The target was 3-methyl-2-oxobutanoate hydroxymethyltransferase from Mycobacteriaceae.

Target sequence: MRVIALDGGARAIIERLSSQPWGCARFLSVAEPRRNAEEQDWVSLLDTDGAVSSLAEELAAADVVVMVATTGGDAAAASIIGAASTVRAIMTAGVVVREGAAASQTVAVLRPLARVLVVSGHEEDVSDLLSALRA

Starting binder, a nanobody (numbered sequentially, not by an antibody scheme): QVQLQESGGGLVQPGGSLRLSCIASGRIFSISEMGWFRQVPGKERTFVSGILAKDGFAYYVNSVKGRFTISRDRAKNTVYLQMNSLKPEDTAVYYCAAKERGTRDSYWGQGTQVTVSS

A model of the two together, with the target as the first chain:
């Protein structure tokens, strides 16, 4: 399982979760998350220690991808990760942790891509989803 | 030190086809992925398609799926973008790009203009 944070808020969540003993989960974040979906560069991933990893190498070893976002998640990165995962037949799930009702570009991108999409105001829904996916 | 050179851009009518080529030279063994981006004047570059160096696995932004095909000739260190069923919204400068393994560093070509108009 690969758990990928799409923004700084999501990075903080997964860093807290990564301190727990997970059996089969690797926690990553998108390097330099973008604020605007029209601003695009290649997706680079960072592990919890800040080491750079490639999306290509991570997906080659993944059976499940979980994308985590808060308000302002990188919708362009979500689209690229989702497209690459779909072509590899990798099961994709999403958790968007936000307060408020505004639809986000990230939710719109994830809805057709993710087999499971949770939109919640609660951080614990991330850990609940990971447990349900047997991380 | 990777150099990328694009070719194959031009003017084409809607519904037409073009094939872009990108030749990589220099220290190409460190490249993990190659791909195509495009840029409309006044906007940032956007991802179009990528191909993994290790296994040749290809992927696309949704707006070009079924119309564009990325491929490679490993012996010639060349990546191609076959663009079919072109639309006016595909009009852009197309950049070849290469991503270096284990870093955030990328290499870019100078771009090739694709214009789709009646």
């Amino acid at each position: 399982m690969r758990v990928i944070a799409l923004d700084g808020g999501a990075r903080a969540i997964i860093e807290r979760l990564s301190s727990q003993p997970w059996g089969c989960a690797r926690f990553l974040s998108v390097a330099e998350p973008r604020r605007n979906a029209e601003e695009q560069d290649w997706v680079s991933l960072l592990d919890t220690d800040g080491a750079v990893s490639s999306l290509a190498e991570e997906l080659a070893a993944a059976d499940v991808v979980v994308m985590v976002a808060t308000t302002g998640g990188d919708a362009a990165a979500a689209s690229i990760i989702g497209a690459a995962s779909t072509v590899r037949a990798i099961m994709t799930a999403g958790v968007v942790v936000r307060e408020g009702a505004a639809a986000s570009q990230t939710v719109a991108v994830l809805r057709p891509l993710a087999r499971v999409l949770v939109v919640s105001g609660h951080e614990e829904d991330v850990s609940d989803l990971l447990s349900a996916l047997r991380a | 030190q990777v150099q990328l050179q694009e070719s194959g851009g031009g003017l084409v009518q809607p519904g037409g086809s073009l094939r872009l080529s990108c030749i990589a030279s220099g220290r190409i063994f460190s490249i993990s992925e190659m791909g195509w981006f495009r840029q409309v004047p006044g906007k940032e570059r956007t991802f179009v398609s990528g191909i993994l160096a290790k296994d040749g696995f290809a992927y696309y932004v949704n707006s070009v799926k079924g119309r564009f095909t990325i491929s490679r000739d490993r012996a010639k260190n060349t990546v191609y973008l076959q663009m079919n069923s072109l639309k006016p919204e595909d009009t852009a400068v197309y950049y070849c790009a290469a991503k270096e393994r284990g870093t955030r560093d990328s290499y870019w070509g100078q771009g090739t203009q694709v214009t789709v108009s009646s």

All structures and effects on binding described here were computed, and none was tested by experiment.

## Mutant 1: Ala98→Val

The Ala98→Val mutant was roughly at parity with its parent, the starting design, in predicted affinity. Ala98, in the binder's CDR3, only grazed target Trp42, and valine did the same. The two extra methyl groups apparently found little to do, and alanine was kept.

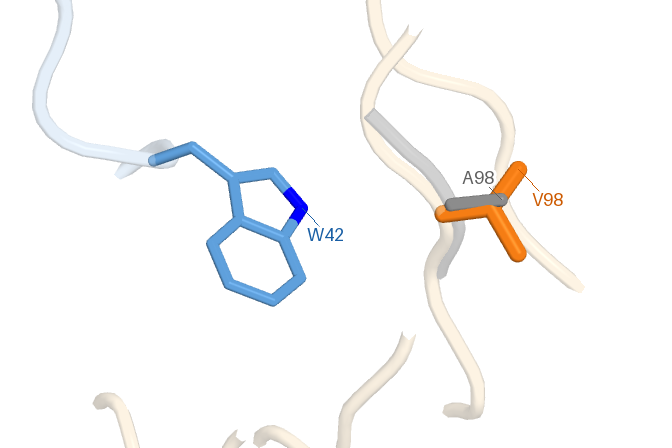
Ala98→Val beside target Trp42, with the old side chain in gray, the new one in orange and the target in blue. These views use one predicted model apiece and draw its polar contacts as dashes; only those that persist from model to model count as bonds in the text.

## Mutant 2: Ala97→Asp

With Ala97→Asp, predicted affinity was lower than the parent's. Ala97 of CDR3 lay against target Trp42, whereas the mutant could not be placed reliably on the target. A carboxylate is costly to strip of water, so it was probably a poor replacement for a methyl group beside an indole ring.

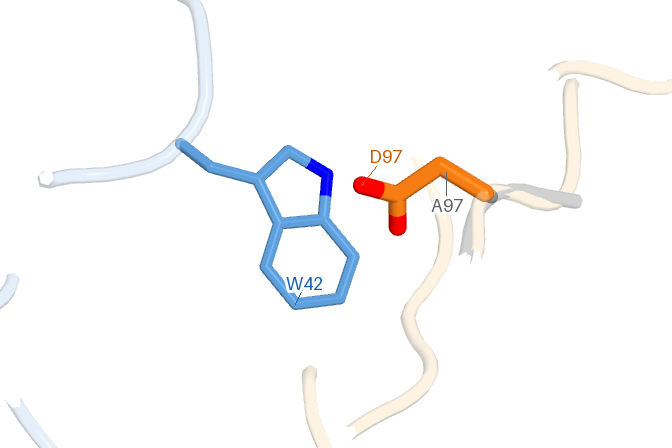
Ala97→Asp near target Trp42, with the mutant superimposed on the parent's pose.

## Mutant 3: Gly35→Val

Gly35→Val left the advantage in predicted binding with the parent. Gly35, in the binder's CDR1, made only slight contact with target Trp42, and the mutant had no dependable binding orientation. Glycine's lack of a side chain may have left room that the target's ring needed.

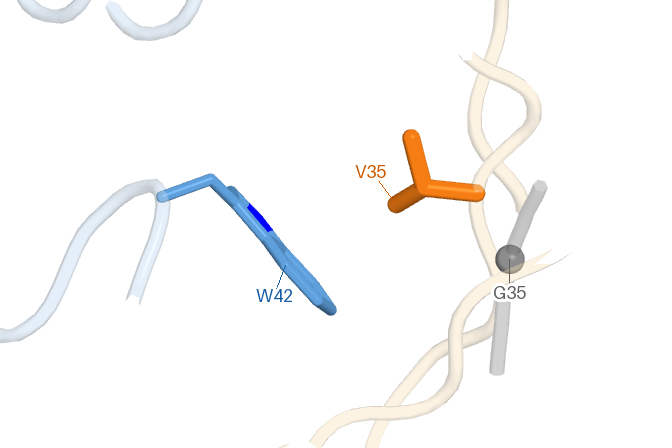
Gly35→Val next to target Trp42.

## Mutant 4: Gly35→Lys

Gly35→Lys brought a large loss of predicted affinity. It put a long, charged side chain where glycine had just brushed target Trp42, and the mutant's position on the target was uncertain. Crowding and burial of charge were both plausible costs.

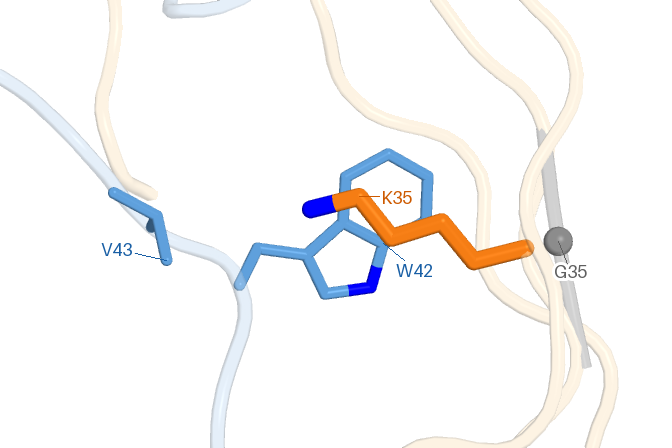
Gly35→Lys with target Trp42 and Val43, shown with the mutant overlaid on the parent's pose.

## Mutant 5: Gly35→Ser

For Gly35→Ser, predicted affinity was far lower than the parent's, and again no reliable complex emerged. Serine is small and uncharged, yet it fared worse than valine, so bulk and charge could not be the whole explanation. The binder seemed to need glycine itself beside target Trp42, whether for space or for backbone flexibility.

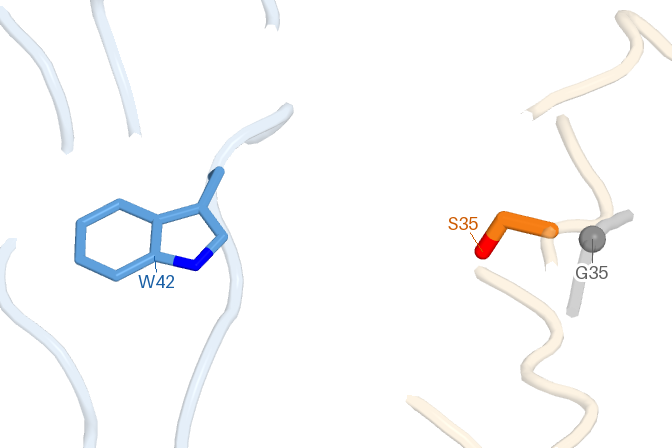
Gly35→Ser alongside target Trp42.

## Mutant 6: Arg104→Asn

Set against Arg104→Asn, the parent had the edge in predicted binding. Arg104 of CDR3 rested on target Ala31, Ser44 and Val52, while the mutant could not be positioned with any certainty. None of these partners is acidic, which suggested that arginine's reach and contact surface mattered and that the shorter asparagine could not supply them.

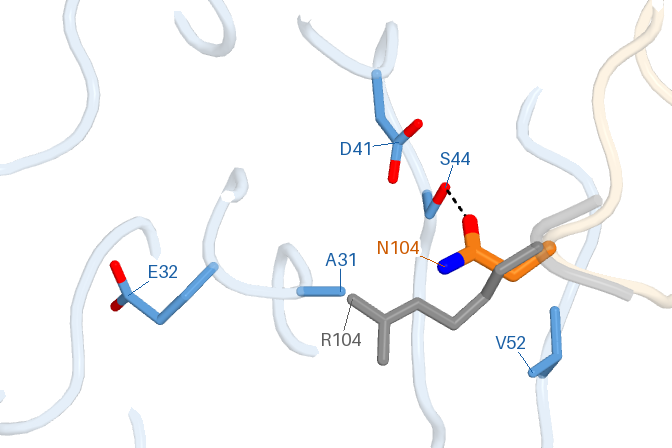
Arg104→Asn among target Ala31, Glu32, Asp41, Ser44 and Val52.

## Mutant 7: Glu33→Leu

Glu33→Leu caused a loss of predicted affinity. Glu33 of CDR1 leaned on target Trp42, and the mutant gave no trustworthy arrangement with the target. Leucine is ordinarily a good partner for an aromatic ring, so that contact did not explain the result. The starting design remained the parent.

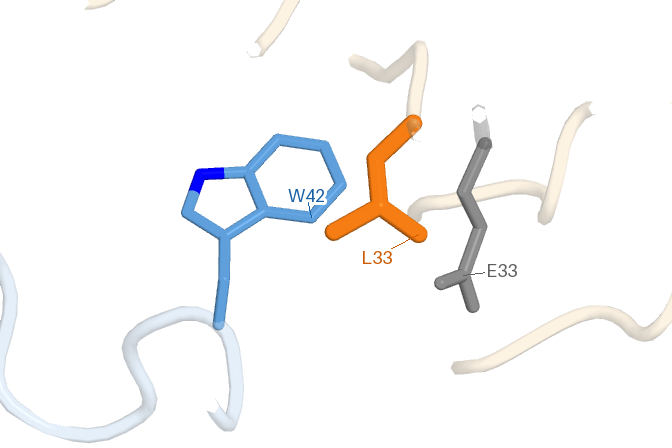
Glu33→Leu close to target Trp42.

## Mutant 8: Phe57→Tyr

With Phe57→Tyr, predicted affinity was much higher than the parent's. In the binder's CDR2, both rings lay against Val87 and Arg88 of a target helix. Tyrosine adds a hydroxyl that may have suited the partly polar surroundings of the arginine, but the unchanged contacts did not account for so large an effect. This mutant became the parent.

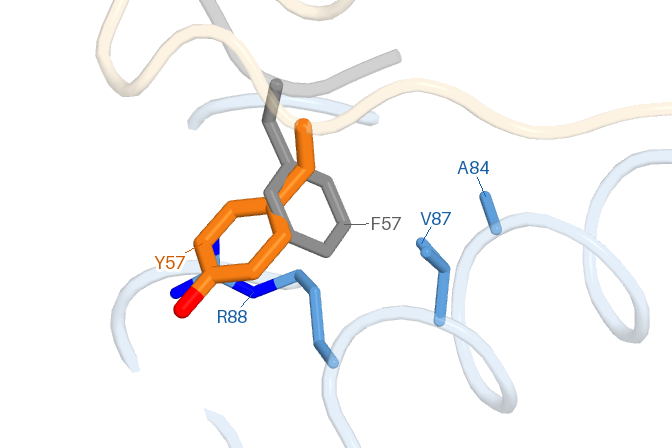
Phe57→Tyr with target Ala84, Val87 and Arg88.

## Mutant 9: Leu52→Asn

Leu52→Asn gave the mutant the advantage over its parent in predicted binding. Leu52 of CDR2 had pressed against target Ala56, whereas asparagine only skimmed Ala56 and Arg88. Elsewhere, binder Tyr59 gained contact with target Trp42. The benefit may therefore have been indirect, with the polar replacement letting the neighboring surface settle more closely. The new parent carried Phe57→Tyr/Leu52→Asn.

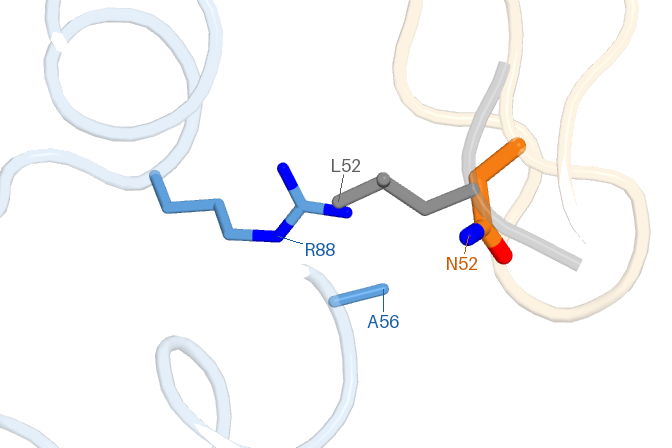
Leu52→Asn near target Ala56 and Arg88.

## Mutant 10: Gly35→Phe

Gly35→Phe produced a large drop in predicted affinity. Phenylalanine made fuller contact with target Trp42 than glycine had, but the surrounding interface shifted. Binder Glu33 traded Trp42 for target Ala56, while binder Arg101 and Ser106 came to rest on target Glu57 and Trp42, respectively. Framework Arg45 lost both its packing and its salt bridge with target Glu39.

The new contacts apparently did not repay the disruption. As with valine, lysine and serine, adding a side chain here was unfavorable, and glycine stayed.

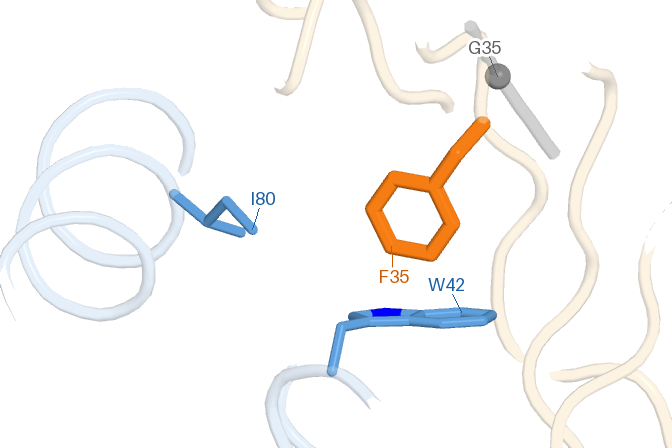
Gly35→Phe with target Trp42 and Ile80.

## Mutant 11: Tyr59→Glu

For Tyr59→Glu, predicted affinity was far below the parent's. Tyr59 of CDR2 spanned target Trp42 and the helical residues Ala83, Ala84 and Val87. Glutamate kept the alanines and formed a salt bridge with target Arg88, but gave up Trp42 and Val87. The ion pair seemed a poor exchange for a ring covering this nonpolar patch.

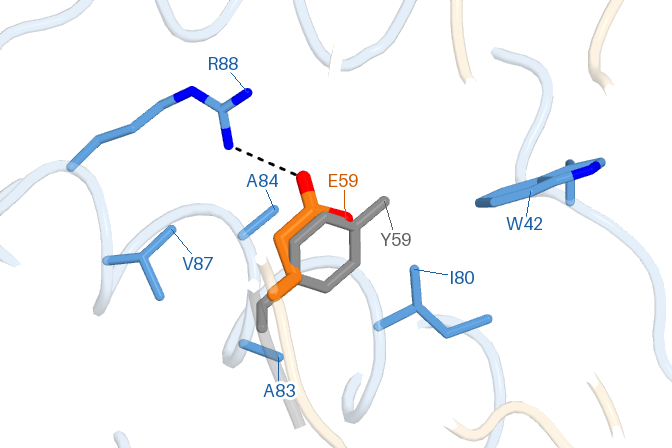
Tyr59→Glu among target Trp42, Ile80, Ala83, Ala84, Val87 and Arg88.

## Mutant 12: Lys99→Arg

Against Lys99→Arg, the parent held a large advantage in predicted binding. Lys99 of CDR3 lay along target Trp42 and hydrogen-bonded to target Ser44. Arginine preserved both interactions and added packing with Ser44, but binder Tyr59 lost its contact with Trp42. Although the charge was conserved, the broader guanidinium group may have disturbed the fit around the indole.

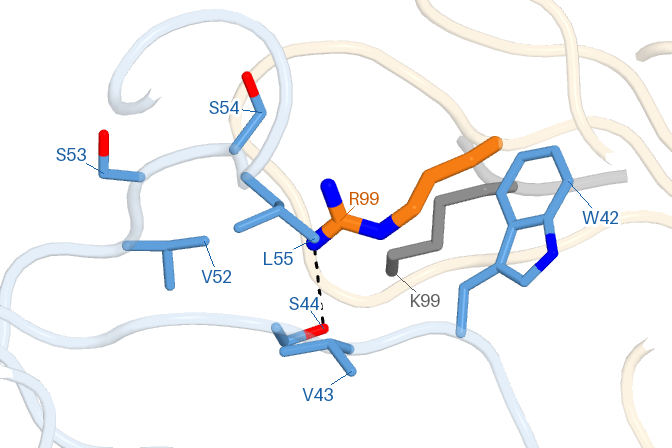
Lys99→Arg with nearby target residues, including Trp42, Val43, Ser44 and Val52.

## Mutant 13: Ser106→Asn

Ser106→Asn led to a large loss of predicted affinity. Both side chains at this CDR3 position hydrogen-bonded to target Asp41, yet binder Tyr59 again parted from target Trp42. Accommodating the larger amide may have shifted the binder, though the contacts only partly explained a loss of this size.

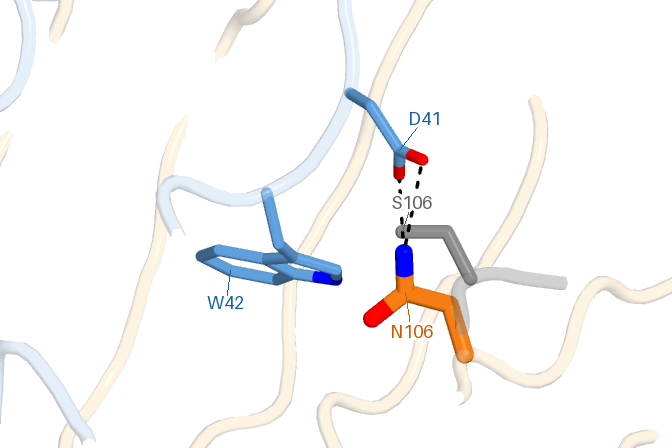
Ser106→Asn beside target Asp41 and Trp42.

## Mutant 14: Tyr59→Trp

With Tyr59→Trp, predicted affinity was lower than the parent's. Tryptophan retained target Ala83, Ala84 and Val87 but no longer met target Trp42. Binder Glu33 and Arg101 picked up contacts with target Ala56 and Glu57, respectively. The penalty was milder than with glutamate, suggesting that an aromatic ring suited the helix but that tyrosine's shape better joined it to Trp42.

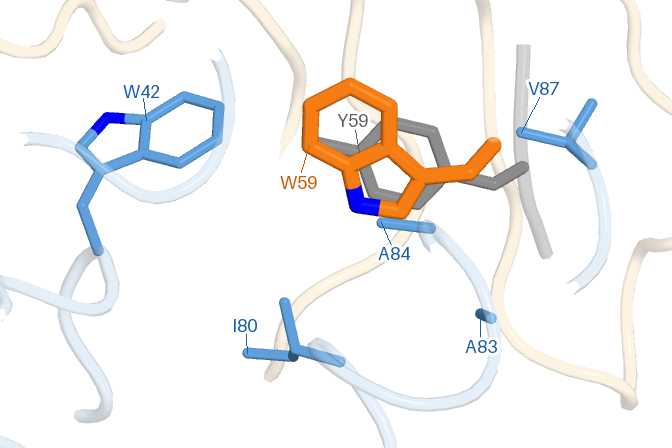
Tyr59→Trp with target Trp42, Ile80, Ala83, Ala84 and Val87.

## Mutant 15: Gly50→Arg

Gly50→Arg left the parent far ahead in predicted binding. Gly50 of CDR2 sat at the very edge of contact with target Trp42, and the mutant could not be seated reliably. A long, charged side chain probably found neither room nor an acidic partner on this largely nonpolar part of the target.

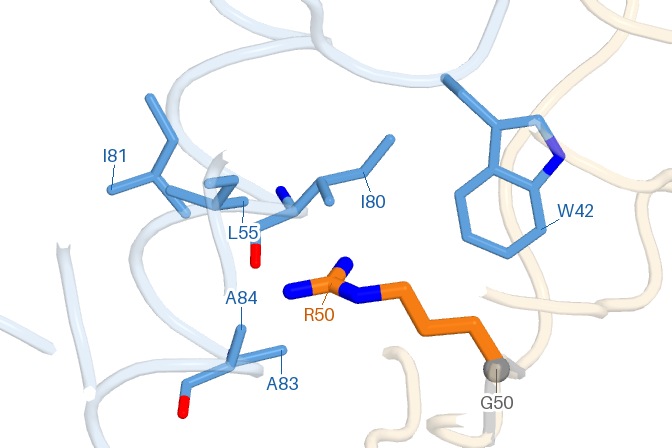
Gly50→Arg, superimposed on the parent's pose, with target Trp42, Leu55, Ile80, Ile81, Ala83 and Ala84.

## Mutant 16: Tyr59→Met

Tyr59→Met brought a steep fall in predicted affinity. Tyrosine had covered target Trp42, Ala83, Ala84 and Val87, whereas the methionine mutant yielded no convincing complex. Together with the glutamate and tryptophan results, this implied that hydrophobicity alone was insufficient and that the site preferred a flat ring of tyrosine's size.

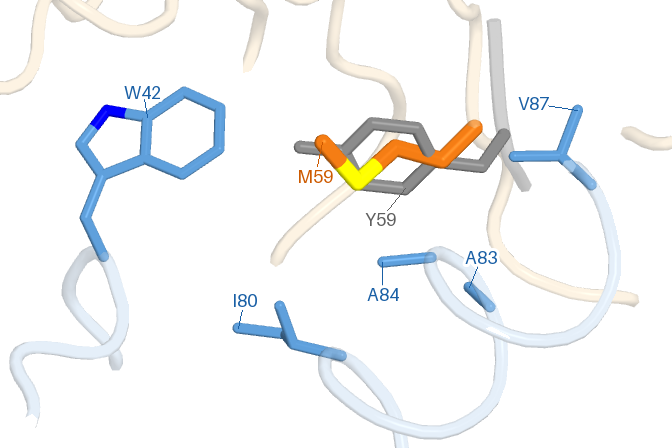
Tyr59→Met amid target Trp42, Ile80, Ala83, Ala84 and Val87.

## The resulting design

The best design overall was mutant 9, carrying Phe57→Tyr/Leu52→Asn. Its predicted binding was far better than that of the starting design, and its interface was modeled with moderate confidence.

Final sequence: QVQLQESGGGLVQPGGSLRLSCIASGRIFSISEMGWFRQVPGKERTFVSGINAKDGYAYYVNSVKGRFTISRDRAKNTVYLQMNSLKPEDTAVYYCAAKERGTRDSYWGQGTQVTVSS

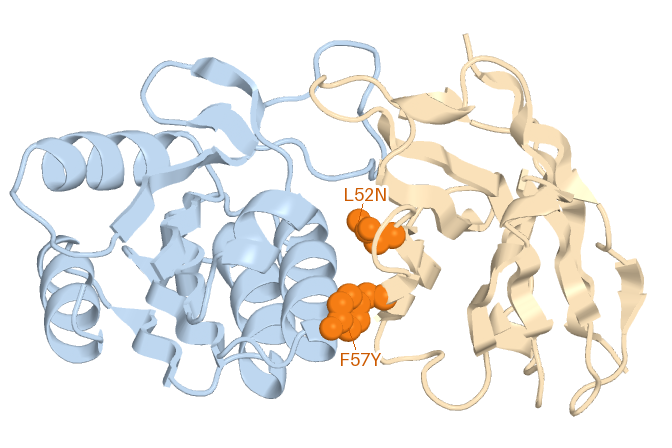
The whole final complex, with the target in pale blue, the binder in pale orange and the side chains that differ from the start as orange spheres.

## What the target wanted from a binder

The predictions favored a close fit around target Trp42, which was surrounded by binder Glu33, Phe37, Phe47, Tyr59, Ala97 and Lys99. They preferred glycine at binder positions 35 and 50, alanine over aspartate at 97, glutamate over leucine at 33 and lysine over arginine at 99. Position 98 accepted alanine or valine.

Along the target helix bearing Ala83, Ala84, Val87 and Arg88, they favored tyrosine at binder positions 57 and 59, with asparagine rather than leucine nearby at 52. Binder Asp55 supplied a salt bridge to Arg88, although it was never varied.

At the target's Glu39–Asp41 loop, the model placed framework Gln39, Arg45 and Trp108, also unvaried, with Arg45 forming a salt bridge to Glu39. The predictions preferred the small serine at binder position 106 for hydrogen bonding to Asp41. They also favored the long arginine at 104, which in the final design lay against target Ala31, Arg34, Ser44 and Leu46.

Above all, the predictions argued against adding bulk or buried charge in the tight positions around Trp42, and against substitutions that separated Tyr59 from it. A new salt bridge or extra local packing was no benefit in mutants that lost contacts elsewhere.